Editing a nanobody against a Sphingobium DnaJ domain-containing protein

The target is a DnaJ domain-containing protein from an unclassified Sphingobium, and the sequence used may be just one domain of it. Its binding site combines helices and loops, with aromatic and aliphatic side chains lying beside a few charged ones.

Target sequence: MIKWRNLDDPYSDRLASVRAQTPHDILGVPADCTKTQARRAYLALVKTYHPDHADPFMAAYNQEMLKLVNQAYAHVSKQAV

Starting nanobody (VHH): EVQLVESGGGLVQAGGSLRLSCAASGRTSSIEYMGWFRQAPGKERTFVARISWSSGSTYYADSVKGRFTISRDNAKNTVYLQMNSLKPEDTAIYYCAALVSISPFLLKLYWGQGTQVTVSS

The two are predicted to dock like this:
Amino acid sequence: MIKWRNLDDPYSDRLASVRAQTPHDILGVPADCTKTQARRAYLALVKTYHPDHADPFMAAYNQEMLKLVNQAYAHVSKQAV
Amino acid sequence: EVQLVESGGGLVQAGGSLRLSCAASGRTSSIEYMGWFRQAPGKERTFVARISWSSGSTYYADSVKGRFTISRDNAKNTVYLQMNSLKPEDTAIYYCAALVSISPFLLKLYWGQGTQVTVSS
């Protein structure tokens, strides 16, 4: 069990909520988005969660979010035109 | 964007008390937690206390438990740290932090500029 002592409890609840969302919802794009829309949304999220630009106290949360964002983008980009 | 402004730091004798304040401004409607961290000279920044904005639930580092009390005033978007029984090892820059939901899936941690607390023996 990984403990997030500094801000731990809200992170676990938030991550569970994110994992329950659709790939399009995770990226914040409509179901009929274009590839350009998907890519712009993806890059904005990667910038937010990237460890080189992230607060070290957010590192564990940001790492998990990047995994979810990458997975969502892979899914959405296959389906978008 | 959230801006945080700390106040209330200063010089105090060991055994004394100080009350820190941190006022949040900007997009404050989505604050989930506010809290305090501190950084002693030459040391890394460490957690002190946090409070849930919605429930008021609190959590403290072991080193301050029983001596420090975190509280909030949601109407003023302000968090407080009452520091009692201060020790020289509490000397640090104290930073206010806010954990903010900037979208349904985005959390961001914002920091204040810090306020110096110095506890003399």
């Amino acid at each position: 069990m990984i403990k997030w002592r500094n801000l731990d409890d809200p992170y676990s609840d938030r991550l569970a909520s994110v994992r329950a969302q659709t790939p399009h919802d995770i990226l914040g794009v409509p179901a009929d988005c274009t590839k350009t829309q998907a890519r712009r949304a993806y890059l904005a999220l990667v910038k937010t969660y990237h460890p080189d630009h992230a607060d070290p106290f957010m590192a564990a949360y940001n790492q998990e979010m990047l995994k979810l964002v990458n997975q969502a983008y892979a899914h959405v980009s296959k389906q978008a035109v | 964007e959230v801006q945080l402004v700390e106040s209330g730091g200063g010089l105090v004798q060991a055994g004394g008390s100080l009350r820190l304040s941190c006022a949040a401004s900007g997009r404050t409607s989505s604050i989930e937690y506010m809290g305090w961290f501190r950084q002693a000279p030459g040391k890394e920044r460490t957690f002190v206390a946090r409070i849930s904005w919605s429930s008021g639930s609190t959590y403290y580092a072991d080193s301050v438990k029983g001596r420090f009390t975190i509280s909030r005033d949601n109407a003023k978007n302000t968090v407080y740290l009452q520091m009692n029984s201060l020790k020289p090892e509490d000397t640090a820059i104290y930073y206010c932090a806010a954990l903010v939901s900037i979208s349904p899936f985005l959390l961001k941690l914002y920091w204040g500029q810090g306020t110096q607390v110095t506890v003399s023996s």

Residues are numbered sequentially along each chain, without an antibody numbering scheme. All structures and effects came from computation, and none was measured in an experiment. Each round edited the nanobody's parent sequence, the best one up to that point, and was compared with it.

At the start, CDR3 supplied most of the modelled interface. Nanobody E32 and R50 formed salt bridges with target R14 and D8, while framework residues F37, R45 and W111 lay against target F57.

Round 1 made the edits E32->Q/L99->V/L107->M, which were predicted to diminish binding. No reliable complex emerged. In the parent, CDR1 residue E32 paired with target R14, while in CDR3, L99 touched target L7, P10, Y11 and M58, and L107 touched target Y11, R14 and Y61. Removing the charge or reshaping either leucine could have been responsible.

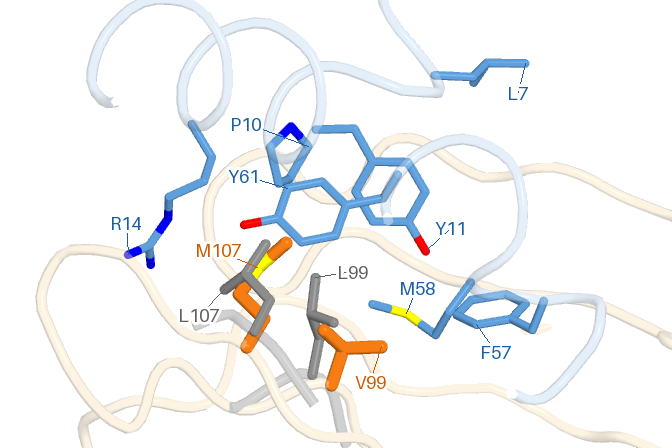
L107->M and L99->V near target P10, Y11, R14, M58 and Y61, with old side chains in gray, new ones in orange and target residues in blue. Throughout, dashed lines are the polar contacts of just the one model drawn; the discussion ignores those that don't recur across predictions.

In round 2, R50->Y/Y59->M in CDR2 left predicted binding about the same, so the parent was kept. Position 50 traded its salt bridge with target D8 for contact with target L7, and position 59 made no lasting contact as either residue. Nanobody L109 also lost touch with target D55. The D8 salt bridge thus appeared replaceable.

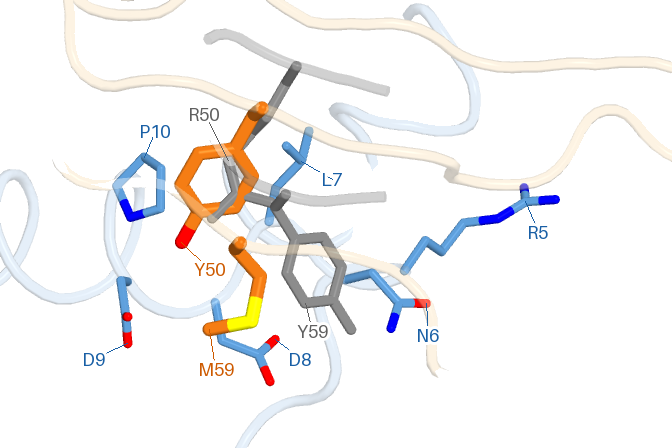
R50->Y and Y59->M with target residues R5 through P10.

Round 3 tested L109->H in CDR3, and the prediction was diminished binding. The leucine had rested against target D55 and M58, whereas the histidine variant could not be placed with confidence. A small polar ring may be a poor partner for the greasy methionine.

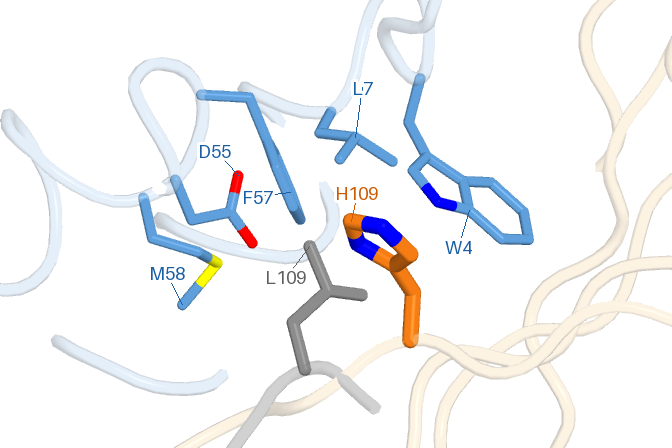
L109->H beside target D55, F57 and M58.

R50->Y/F105->R, in round 4, had no appreciable effect on predicted binding and was not retained. Y50 lay against target W4, R5 and P10 and hydrogen-bonded to R5. In CDR3, F105 had touched target V18, Q21, D25 and I26. The arginine kept the I26 contact and hydrogen-bonded to the backbone of D25 and I26. Both residues made backbone hydrogen bonds to target Y49 and Y61, suggesting that this position could do its job without an aromatic ring.

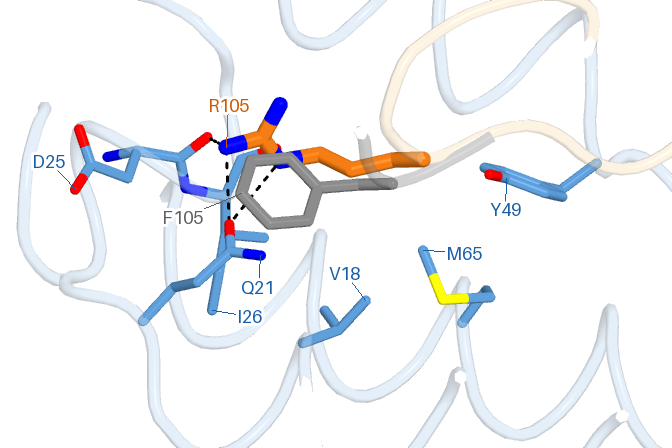
F105->R among target V18, Q21, D25, I26 and Y49.

Round 5 introduced P104->F/L106->Y in CDR3, a pair predicted to boost binding. The proline had only grazed target R14. F104 made a backbone hydrogen bond to R14 and spread over target S17, V18 and Q21, which fits general chemistry, since replacing proline frees a backbone NH and a phenyl ring covers more surface. Y106 touched target T48 and Y49, as the leucine had. The new contacts pointed to position 104, although neither edit was tested alone. Both entered the parent sequence.

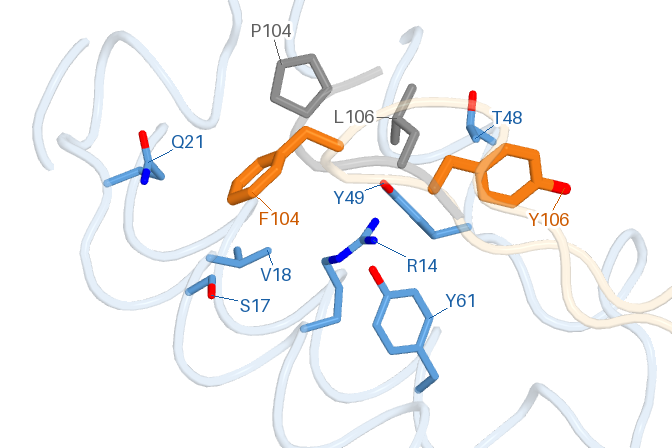
P104->F and L106->Y with target R14, S17, V18, Q21, T48 and Y49.

Round 6 brought Y33->Q/Y106->R/L107->I, and binding was predicted to diminish. Q33 in CDR1 still touched target P10, but R106 left target T48 and Y49 for target L45. I107 added target Y11 and M58 to the leucine's contacts with R14 and Y61. Nearby, nanobody F104 lost target V18 and F105 lost target M65, so a shift in the loop may have outweighed the additions.

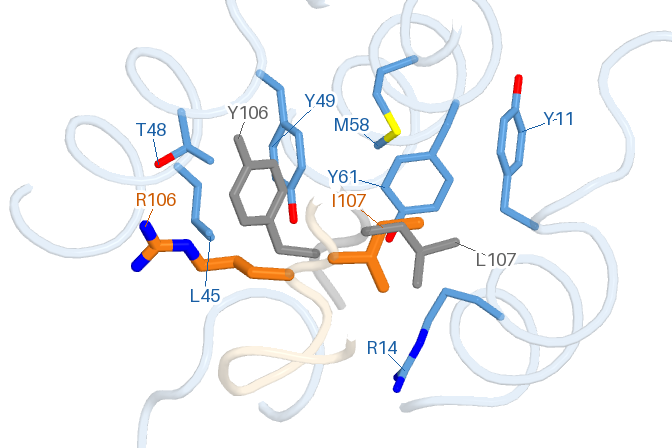
L107->I and Y106->R near target Y11, R14, L45, T48, Y49 and Y61.

For round 7, Y33->M/F105->Y/L109->E was predicted to diminish binding sharply. The model found no dependable arrangement of the two proteins. The edits removed a ring from target P10, added a hydroxyl where F105 had met target V18, I26 and M65, and put a charge where L109 had met target M58. Any of these could have been costly.

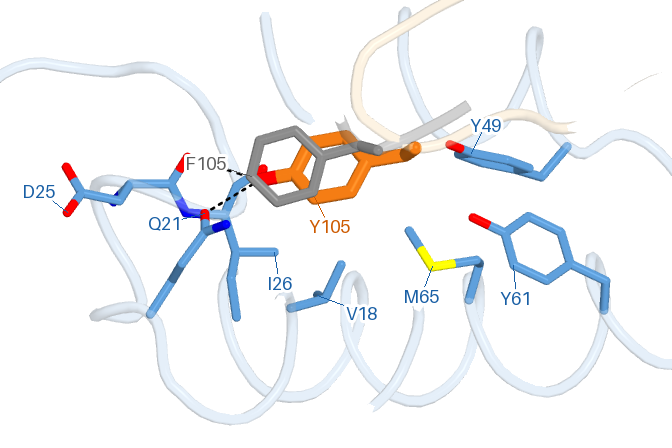
F105->Y with target V18, Q21, I26, Y49, Y61 and M65.

The single edit L99->I in round 8 was predicted to diminish binding. Leucine had touched target P10, Y11 and M58, while isoleucine kept M58 and reached target W4 but lost the others. The two are similar in size and greasiness, so branching next to the backbone probably fitted less well. The valine of round 1 shared that feature.

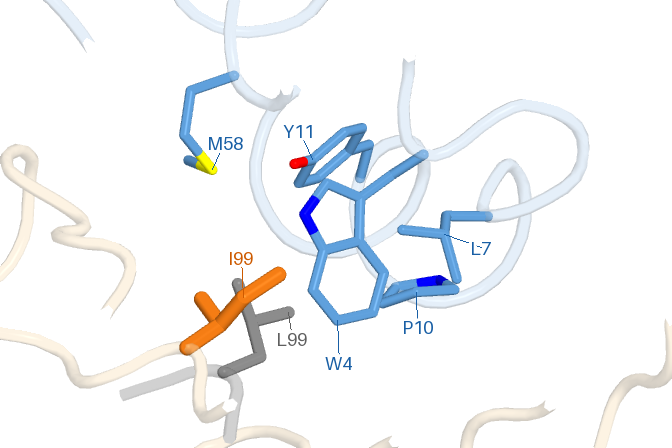
L99->I near target W4, P10, Y11 and M58.

Round 9 tried L109->W, for a predicted boost in binding. Where leucine had touched only target M58, tryptophan lay against both F57 and M58 and hydrogen-bonded to target Y11. Nanobody L99 lost target M58 and Y106 lost target Y49, but the exchange was favorable overall. The indole offers a broad nonpolar face along with a hydrogen-bond donor, a combination that leucine, histidine and glutamate lack. W109 was carried forward.

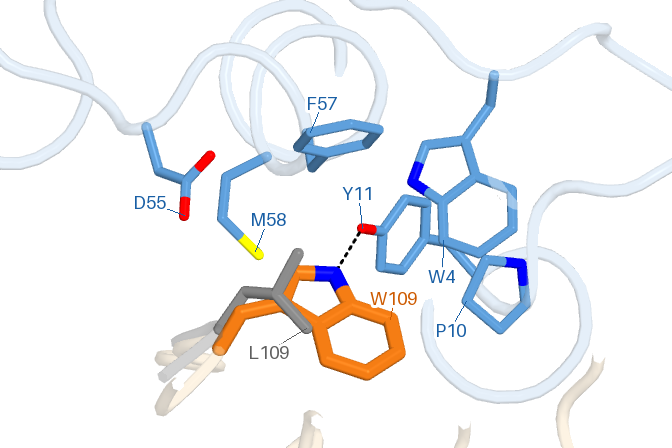
L109->W beside target Y11, F57 and M58.

With Y33->G in round 10, predicted binding diminished steeply. The tyrosine had lain against target P10, and without it no credible complex was obtained. Aromatic rings stack well on proline, and glycine would both remove that surface and loosen the nanobody's backbone.

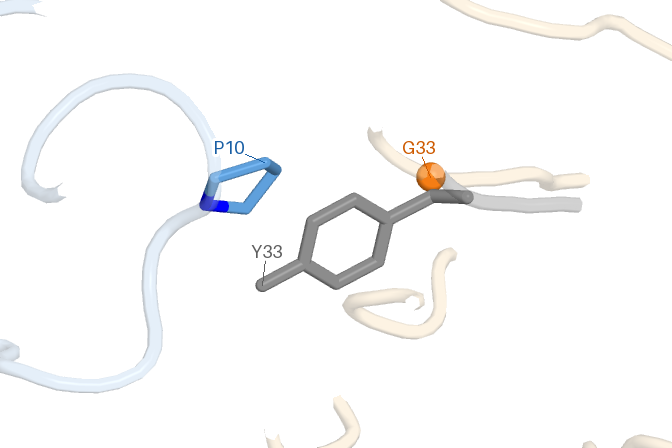
Y33->G next to target P10.

Round 11 combined R50->P/S52->N/F105->N and was predicted to boost binding greatly. R50, which by then touched target P10 and hydrogen-bonded to the backbone of target D8, gave way to a proline resting against target W4. Nanobody Y33 gained contact with W4 as well. Position 52 made no persistent contact before or after.

N105 gave up target D25 and I26 but still touched V18 and M65, kept the backbone hydrogen bonds to Y49 and Y61, and formed a hydrogen bond to Q21, which nanobody F104 no longer touched. A compact proline may have made room for W4, and an amide may suit Q21 better than a phenyl ring does, but their shares could not be separated. All three edits joined the parent sequence.

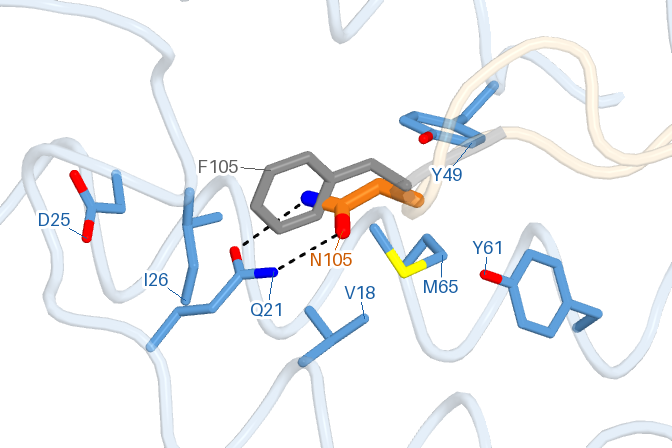
F105->N among target V18, Q21, Y49, Y61 and M65.

In round 12, Y33->G/Y59->L/N105->F was predicted to diminish binding severely. G33 lost the tyrosine's contacts with target W4 and P10, and L59 merely brushed target N6 and D8. F105 regained target I26 but lacked the hydrogen bond to Q21. Elsewhere, nanobody W111 lost its hydrogen bond to target D55, and gains such as one between nanobody S54 and target D13 did not compensate. Given round 10, the glycine alone might account for the drop.

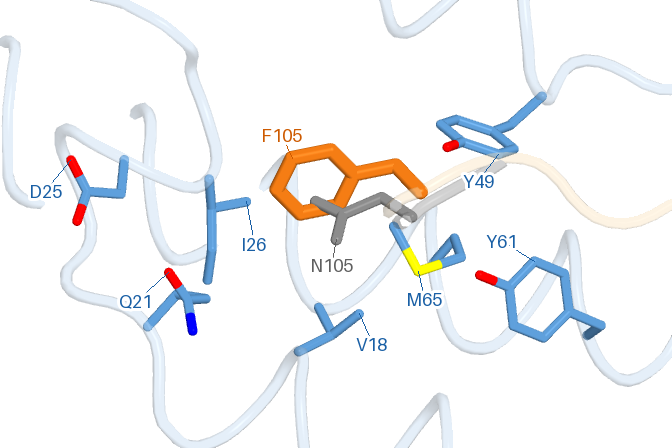
N105->F with target V18, Q21, I26 and M65.

Round 13 applied M34->V/Y59->L/N105->F, and predicted binding was much diminished. Position 34 in CDR1 stayed clear of the target, while L59 reached target W4. F105 spread onto target D25 and I26 at the cost of the Q21 hydrogen bond, and nanobody F104 gained Q21 but no longer packed against target R14. This was consistent with a preference for N105, though the other edits might have disturbed the nanobody's own structure.

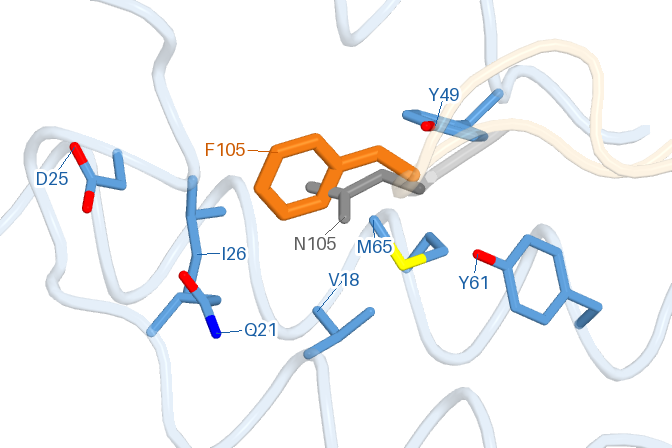
N105->F near target Q21, D25, I26, Y49 and Y61.

P50->R/N105->F/W109->L restored three starting residues in round 14 and was predicted to diminish binding substantially. R50 touched target W4, N6 and P10 and hydrogen-bonded to N6, but nanobody Y33 and F47 both lost W4. F105 again lacked the bond to target Q21. L109 kept target W4 and M58 and picked up D55, but lost F57 and the hydrogen bond to Y11. The result agreed with rounds 9 and 11 without isolating any edit.

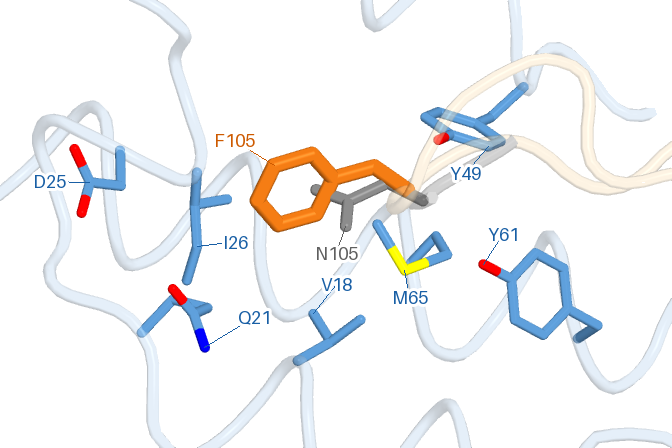
N105->F alongside target V18, Q21, D25, I26 and M65.

Round 15 made E32->D/F104->W/Y106->Q, for which the model predicted greatly diminished binding. The shorter D32 scarcely reached target R14, and the salt bridge was gone. W104 kept its backbone hydrogen bond to R14 but moved from target S17 toward Q21, D25 and I26. Its neighbor N105 lost target V18 and the Q21 hydrogen bond, though it gained one to Y49, which suggested crowding by the larger ring. Q106 still touched target T48.

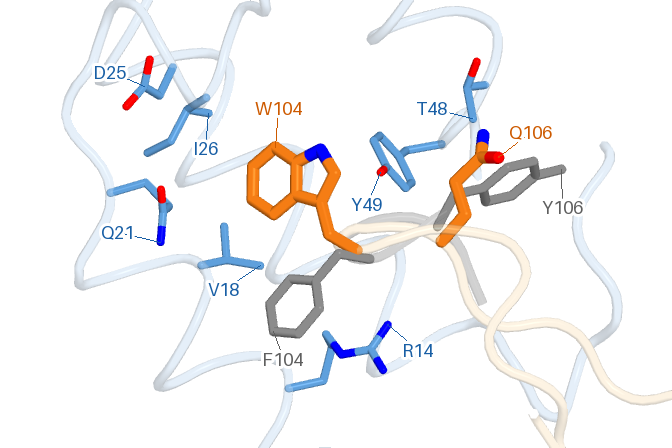
F104->W and Y106->Q with target R14, V18, Q21, I26 and T48.

Y33->G/Y59->L, in round 16, was predicted to diminish binding heavily. No trustworthy complex was found once the tyrosine against target W4 and P10 was gone. Y59 had made no lasting contact, so the effect of its replacement remained unclear. Because N105 was intact here, the drop in round 12 need not have come from the phenylalanine.

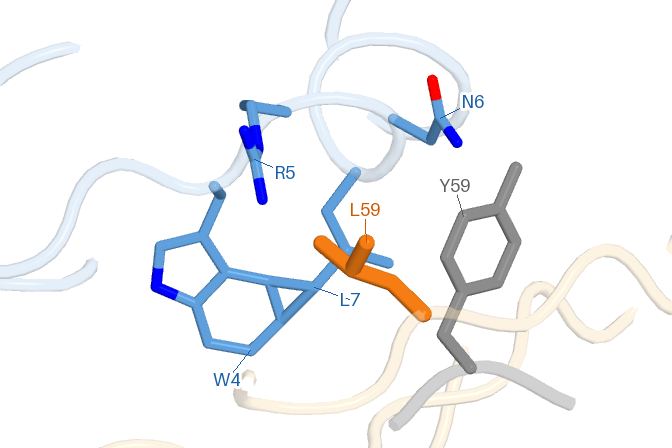
Y59->L near target W4, R5, N6 and L7.

In round 17, F104->P/N105->P led to a prediction of drastically diminished binding. The variant could not be positioned reliably. In the parent, these residues made backbone hydrogen bonds to target R14, Y49 and Y61. Proline has no backbone NH and restricts the chain's shape, so the pair probably disrupted that network, besides removing the phenyl ring and the amide.

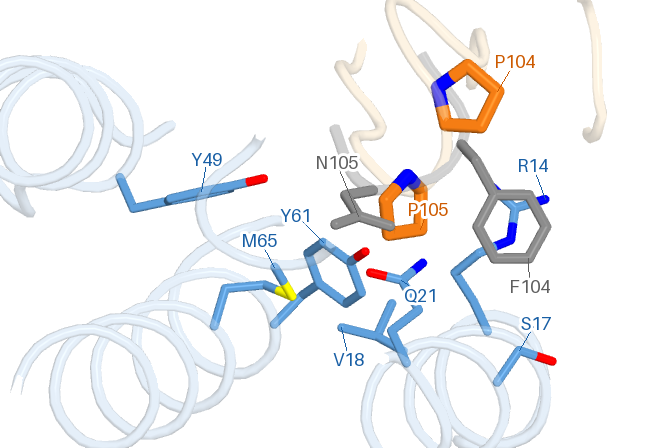
F104->P and N105->P laid onto the parent's pose, with target R14, V18, Q21, Y49 and Y61.

The best design overall came from round 11 and differed from the start by R50->P/S52->N/P104->F/F105->N/L106->Y/L109->W. Its interface was modelled with confidence, and it was predicted to bind far better than the starting nanobody, although its real binding remains unknown.

Final nanobody: EVQLVESGGGLVQAGGSLRLSCAASGRTSSIEYMGWFRQAPGKERTFVAPINWSSGSTYYADSVKGRFTISRDNAKNTVYLQMNSLKPEDTAIYYCAALVSISFNYLKWYWGQGTQVTVSS

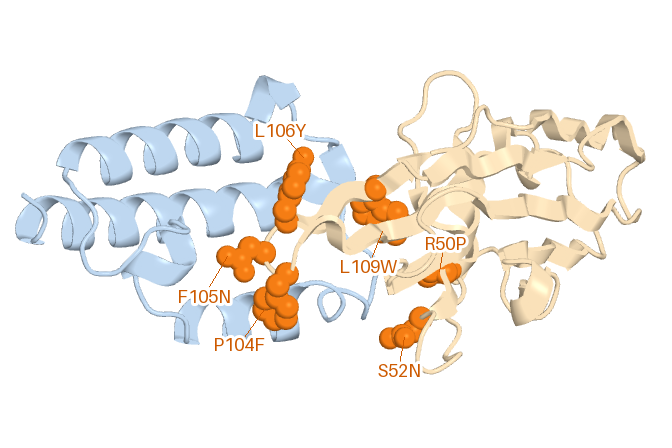
The whole final complex, with the target in pale blue, the nanobody in pale orange and side chains that differ from the start as orange spheres.

For this target, the predictions favor a CDR3 that combines nonpolar packing with hydrogen bonds. The clearest preferences, each backed by a single edit, are tryptophan at nanobody position 109 against target Y11, F57 and M58, leucine at 99 beside target Y11, and, in CDR1, a tyrosine kept at 33 against target P10.

With support only from combined edits, they also favor phenylalanine at nanobody position 104 along target R14, S17 and V18, asparagine at 105 for target Q21, proline at 50 against target W4, and glutamate at 32, long enough to reach target R14. Nanobody Y106 and L107 complete the loop's contacts, while framework residues F37, R45, F47 and W111 cover target W4, D55 and F57.

The predictions argue against glycine at nanobody position 33, isoleucine at 99, histidine at 109 and paired prolines at 104 and 105. They also caution against adding bulk for its own sake, since the designs with a larger residue replacing F104 or N105 touched new target residues yet were predicted to bind less well.